Biochemist: The target is a DUF1090 family protein from Alteromonas, possibly just one domain of it, and the binder is a 75-residue minibinder.

Target sequence: MNKTTISLFLFLVSTTTLAKDSFTPSDYACAGIEKRIDHINSRMRAGYSTKEGERLKQELRALKKQRDMCKKKGFAV

Starting binder: LEEIRRILRDLASRFDSAFQAKIDLEKIQIKYAGSSPEIVDKADDLIVELTAEQNSLLQAYAKAEEIEKELEAAQ

What does the site look like?

Structural biologist: It is mostly helical and rich in charge, with target R36, H39, R43, K51, E52, R55 and E59, plus a less charged patch around target Y28. The binder lays two helices across it. Every structure and effect on binding here is computed, not measured.

Biochemist: The first step is A12L/E26Q/V48I. How does it fare?

Structural biologist: The calculation disfavors it. In the starting binder, A12 rests against target Y28, V48 against target R55, and E26 against target R43 and H39, hydrogen-bonding to the histidine. The variant has no reliable pose. Added bulk or the lost negative charge could be responsible, but the effects can't be separated.

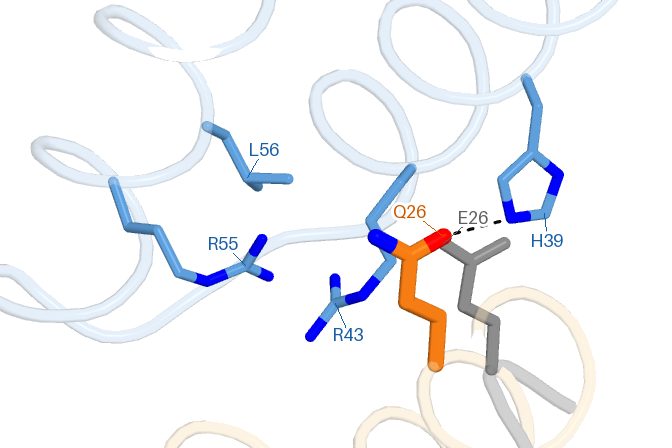
E26Q is shown near target H39, R43 and R55, with the old side chain gray, the new one orange and target residues blue. Throughout, dashed lines are the polar contacts of just the one model drawn; only those that persist from model to model count as bonds in the text.

Biochemist: What about K22L/Y61D/E65D?

Structural biologist: It is disfavored against the start. Binder K22 forms a salt bridge with target E59, Y61 leans on target Y28, and E65 grazes target S26 and Y28. The new contacts are uncertain, but leucine cannot keep the bridge and aspartate is a poor substitute for an aromatic surface.

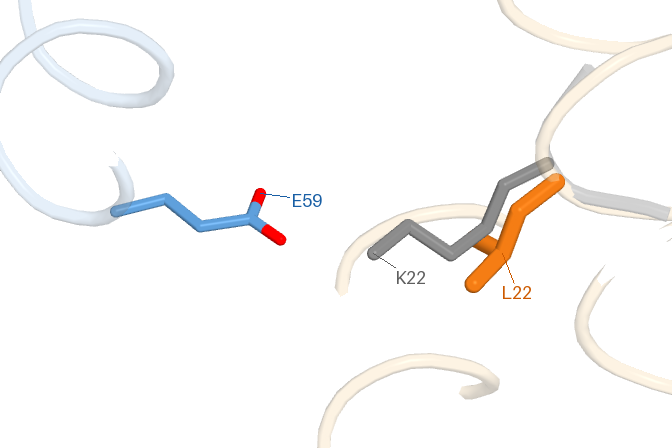
K22L is overlaid on the earlier design's pose, beside target E59.

Biochemist: And D44E/L58D, both in helix 2?

Structural biologist: This pair is also disfavored. Binder D44 pairs with target R55, while L58 sits against target Y28 and A29. The variant can't be placed with confidence. Putting a charge on that nonpolar contact is a plausible cost, though this step doesn't isolate it.

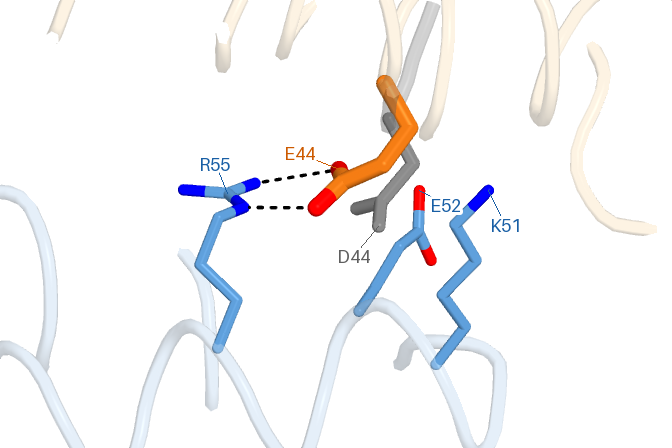
D44E appears with target K51, E52 and R55.

Biochemist: What does L58Y do alone?

Structural biologist: The calculation disfavors it, so the starting design remains the current lead. No dependable pose emerges. Tyrosine is larger and more polar than leucine, and I infer that the space beside target Y28 and A29 suits a compact hydrophobic group.

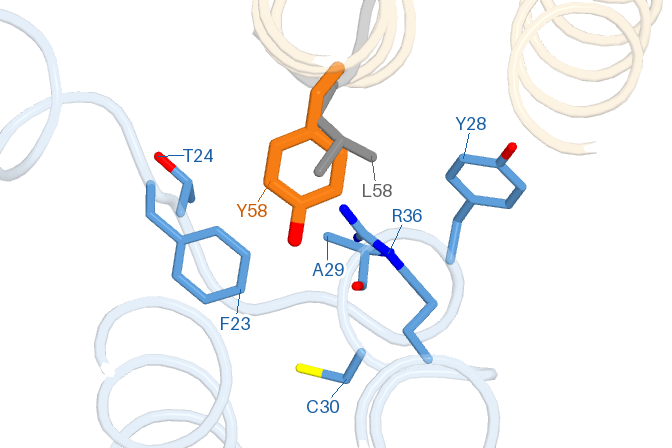
L58Y is laid onto the earlier design's pose, among target F23, Y28, A29 and R36.

Biochemist: How about E26D, in helix 1?

Structural biologist: It is strongly favored and becomes the current lead. Binder D26 keeps the hydrogen bond to target H39 and the contact with target R43, and now forms a salt bridge with that arginine. The charge is unchanged, so a side chain one methylene shorter seems to position it better. Its neighbors adjust too: binder F19 gains contact with target H39, binder I30 meets target R43, and binder Q29 trades a hydrogen bond to target E52 for one to R55.

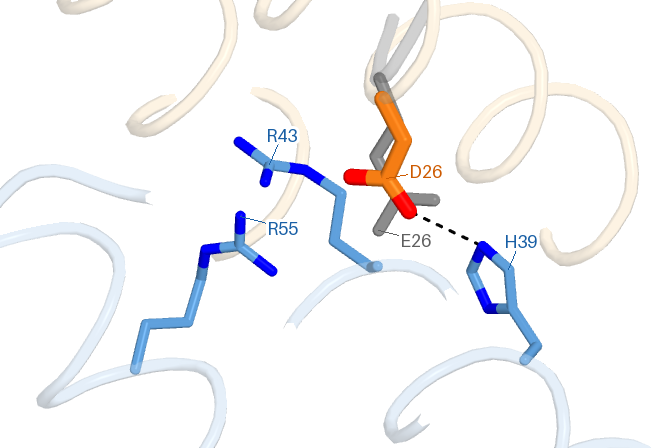
E26D is shown with target H39, R43 and R55.

Biochemist: With D26 carried forward, what comes of Q29H/V48M?

Structural biologist: The calculation strongly disfavors it. In the current lead, Q29 hydrogen-bonds to target R43 and R55 and lies against target E52, while V48 touches target R55. A histidine ring may not reproduce the flexible amide's bonds, but the pose is uncertain and the methionine could also contribute.

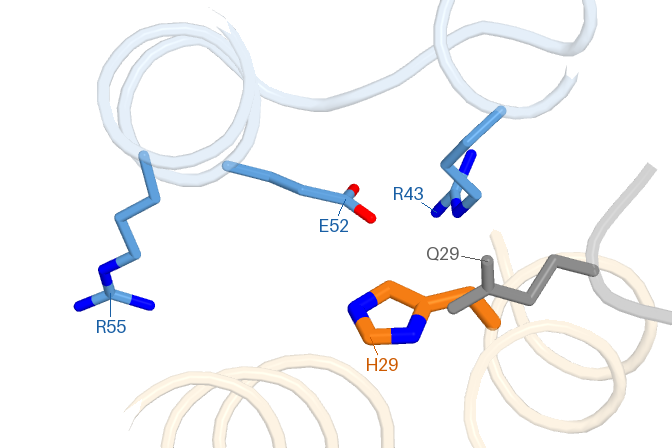
Q29H appears beside target R43, E52 and R55.

Biochemist: Next comes I30A/E65V. What happens?

Structural biologist: It is heavily disfavored. Binder I30 covers target R43 and A46, whereas E65 only brushes target S26 and Y28. Alanine would give up much of the isoleucine's packing, which makes it my suspect, although there is no trustworthy pose or single edit to confirm that.

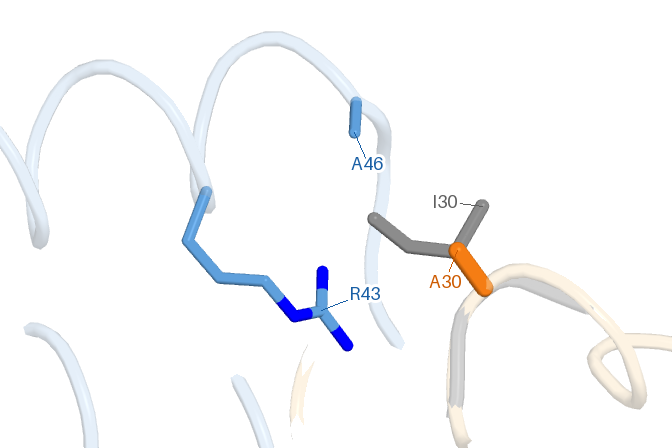
I30A is superimposed on the earlier design's pose, near target R43 and A46.

Biochemist: And K31E by itself?

Structural biologist: The calculation disfavors it by a wide margin. Neither lysine nor glutamate at this helix 1 position makes a lasting contact with the target. The edit reverses a charge, but the contacts don't explain the result.

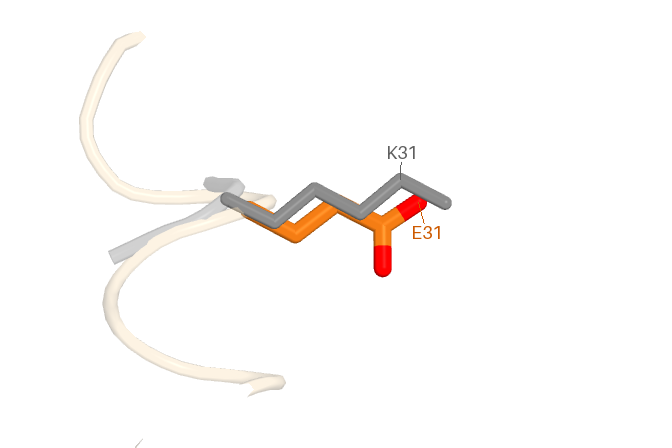
K31E is shown with no target residue close enough to draw.

Biochemist: What is the result for I30Y/D41W/Q54D?

Structural biologist: It is strongly disfavored. Binder I30 lies against target R43 and A46, D41 forms a salt bridge with target K51, and Q54 skims target R36 and E59. The variant's placement is unresolved. Tryptophan cannot make that bridge, and two large rings may be hard to fit, but no one edit can be blamed.

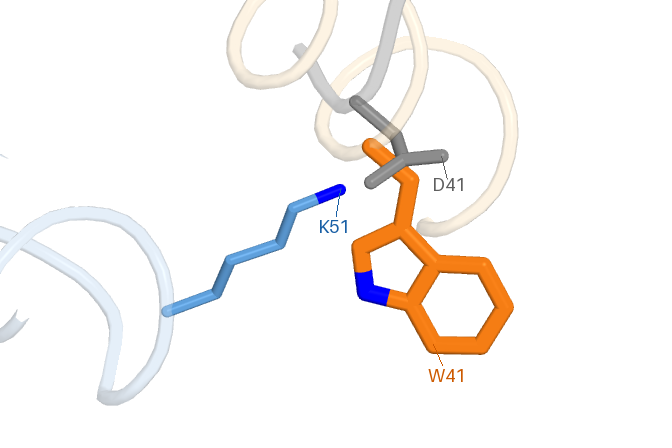
D41W is laid onto the earlier design's pose, next to target K51.

Biochemist: How does F19Y/Q20Y/K22H do?

Structural biologist: This step is sharply disfavored too. Binder F19 nestles against target K35, R36 and H39, and K22 pairs with target E59 while sitting near the like charge of target R36. Binder Q20 has no steady partner. Without a reliable pose, I can only suggest that the hydroxyl crowds position 19 or that a mostly neutral histidine loses the salt bridge.

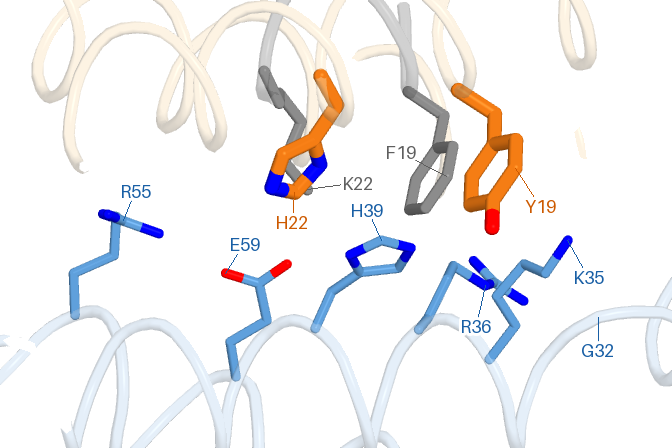
F19Y/K22H is shown with target K35, R36, H39 and E59.

Biochemist: What about D10S/D44E?

Structural biologist: The calculation favors it, making it the current lead. Binder E44 keeps the salt bridge and packing with target R55 and also reaches target K51 and E52, despite sharing the latter's charge. Binder V48 loses touch with target R55, and K22 is no longer close to target R36. Binder position 10 has no steady contact before or after. The longer acid is the visible explanation, but D10S may contribute, and D44E was earlier disfavored in the company of L58D.

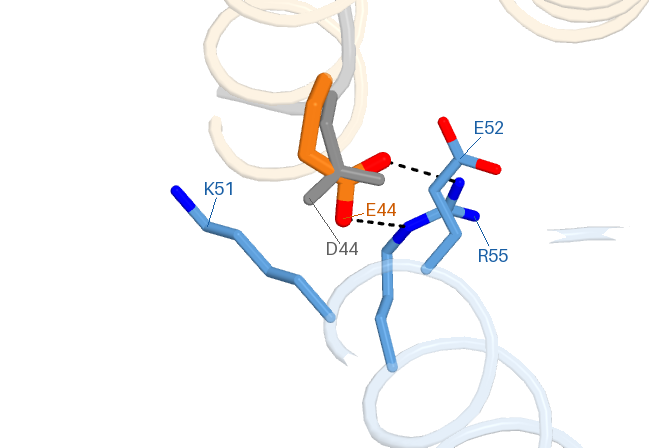
D44E is drawn alongside target K51, E52 and R55.

Biochemist: Building on D10S/E26D/D44E, what does Y61M do?

Structural biologist: It comes out disfavored. Methionine still touches target Y28, as the tyrosine does, but binder A12 and L58 lose their packing on that ring. Binder L8 picks up contact with it, and E65 gains a hydrogen bond to target S26, apparently without making up the loss. The binder's tyrosine may help organize this patch.

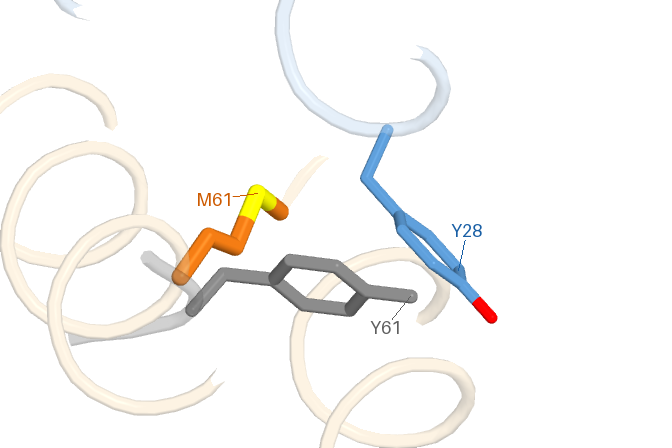
Y61M is shown against target Y28.

Biochemist: And S36N/Y61M together?

Structural biologist: Again the calculation disfavors the change. Binder position 36 is in a loop and makes no steady target contact with either side chain. The same contacts shift around target Y28 as with Y61M alone, which points to the methionine.

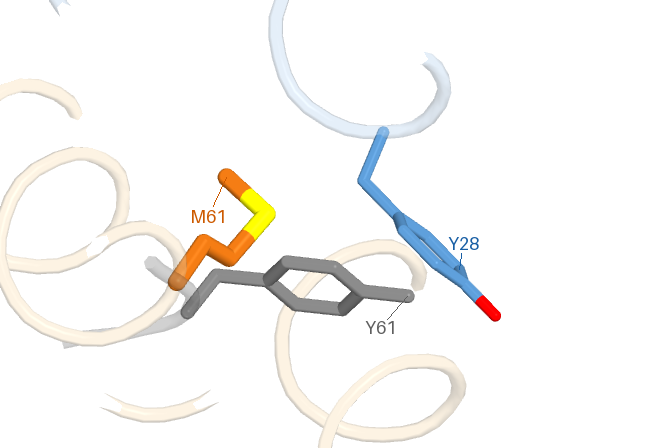
Y61M, from the S36N/Y61M variant, appears beside target Y28.

Biochemist: How does F19E turn out?

Structural biologist: It is disfavored. The phenylalanine spans target K35, R36 and H39, while glutamate engages only R36, with a salt bridge. Binder A12 and D16 gain hydrogen bonds to target Y28, but K22 again approaches target R36 and E44 loses packing on target R55. Lysine and arginine have long hydrocarbon stems, so a broad ring may serve them better here than an opposite charge.

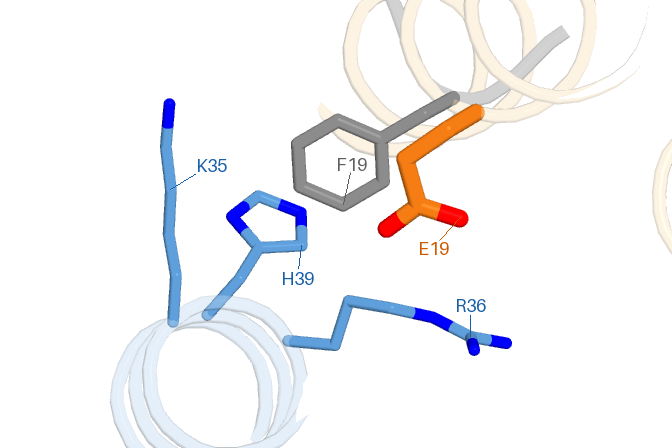
F19E is shown with target K35, R36 and H39.

Biochemist: What of K22L/I23L/D26N?

Structural biologist: The calculation strongly disfavors that combination. In the current lead, K22 and D26 form salt bridges with target E59 and R43 respectively, and I23 touches target H39. The new pose is uncertain, but neither bridge can survive with neutral replacements. That is a likely cost, though the altered branching at binder position 23 may matter too.

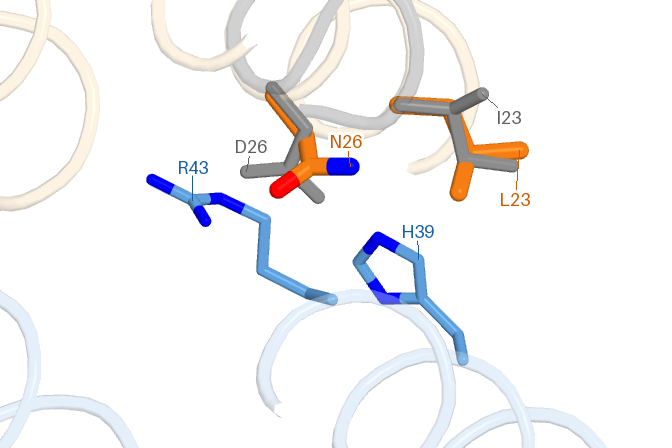
I23L/D26N is overlaid on the earlier design's pose, with target H39 and R43.

Biochemist: And L11I, in helix 1?

Structural biologist: The calculation is essentially indifferent, and the current lead stays. Binder L11 only grazes target Y28, and isoleucine makes no lasting contact, so there seems little to lose.

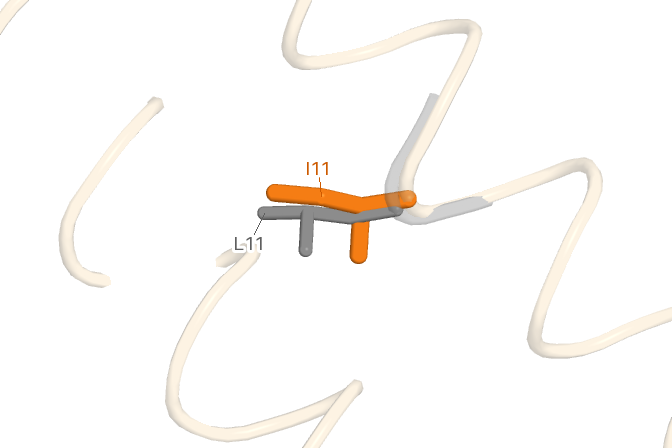
L11I is shown without any target residue near enough to draw.

Biochemist: What happens with L46A/E72K/A74L?

Structural biologist: It is neither favored nor disfavored, so these edits aren't adopted. All three positions are in binder helix 2 and lack steady target contacts before and after, which fits the unchanged outcome.

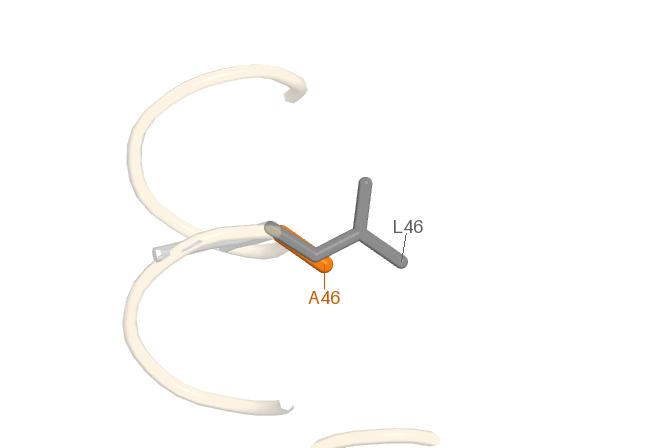
L46A appears with no target residue in drawing range.

Biochemist: And K31E/L46A/E72K?

Structural biologist: This is favored by the calculation and becomes the current lead. None of these binder positions holds a steady target contact, old or new, so the contacts offer no explanation. K31E alone is strongly disfavored in an earlier background, and the other two edits are neutral alongside A74L. The effect appears to depend on context.

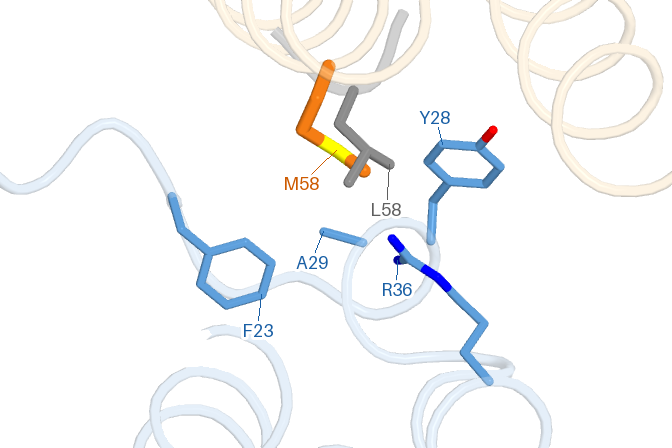
L58M is shown with target F23, Y28, A29 and R36.

Biochemist: There is also Q29M/L58M, the step just before that one, made on D10S/E26D/D44E. How does it compare?

Structural biologist: It is strongly disfavored against that design and isn't kept. Binder Q29 hydrogen-bonds to target R43 and R55, and L58 fits against target F23, Y28 and A29. The variant has no dependable pose. Methionine cannot replace the amide's bonds and may fit less snugly than leucine, so either edit could be costly. K31E/L46A/E72K leaves both positions intact.

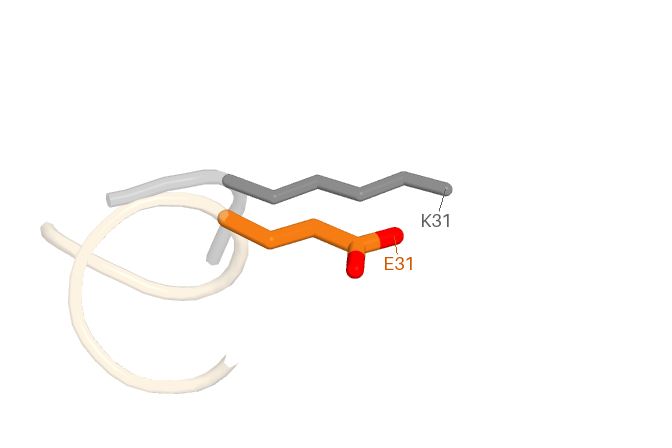
K31E is drawn with no target residue close by.

Biochemist: Which design is best overall?

Structural biologist: The one carrying D10S/E26D/K31E/D44E/L46A/E72K. The calculation strongly favors it over the start, and its interface is predicted with confidence.

Final binder: LEEIRRILRSLASRFDSAFQAKIDLDKIQIEYAGSSPEIVDKAEDAIVELTAEQNSLLQAYAKAEEIEKELKAAQ

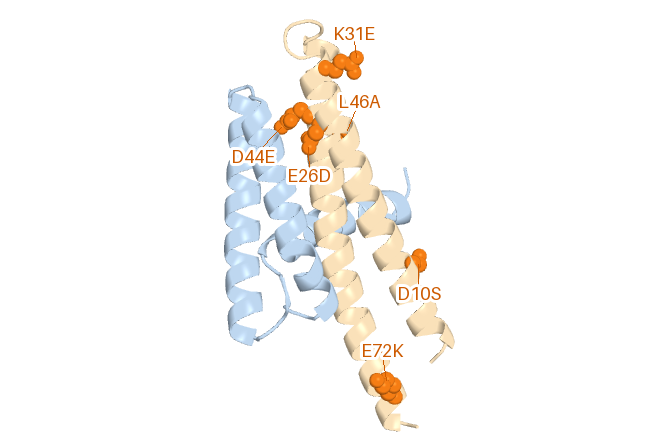
The whole final complex shows the target in pale blue and the binder in pale orange, with side chains that differ from the start as orange spheres.

Biochemist: So what does this target want from a binder?

Structural biologist: The predictions favor acids of the appropriate length facing its arginines. The clearest case is binder D26 at target H39 and R43; the longer E44 at target R55 has support only as part of a pair of edits. Around them, they favor keeping binder Q29 to hydrogen-bond to both arginines and K22 to pair with target E59.

They also favor nonpolar packing on this charged surface: binder F15 at target R36, F19 across target K35, R36 and H39, and binder I23, I30 and I47 at target H39, R43 and R55 respectively. Around target Y28, the preferred binder set is a small A12, an aliphatic L58 and an aromatic Y61.

The predictions argue against trading the rings at binder 19 and 61 for glutamate and methionine, or enlarging L58 to tyrosine. Combined edits that remove salt bridges or the Q29 amide also fare poorly. Edits away from the interface can go either way and need judging in the sequence that carries them.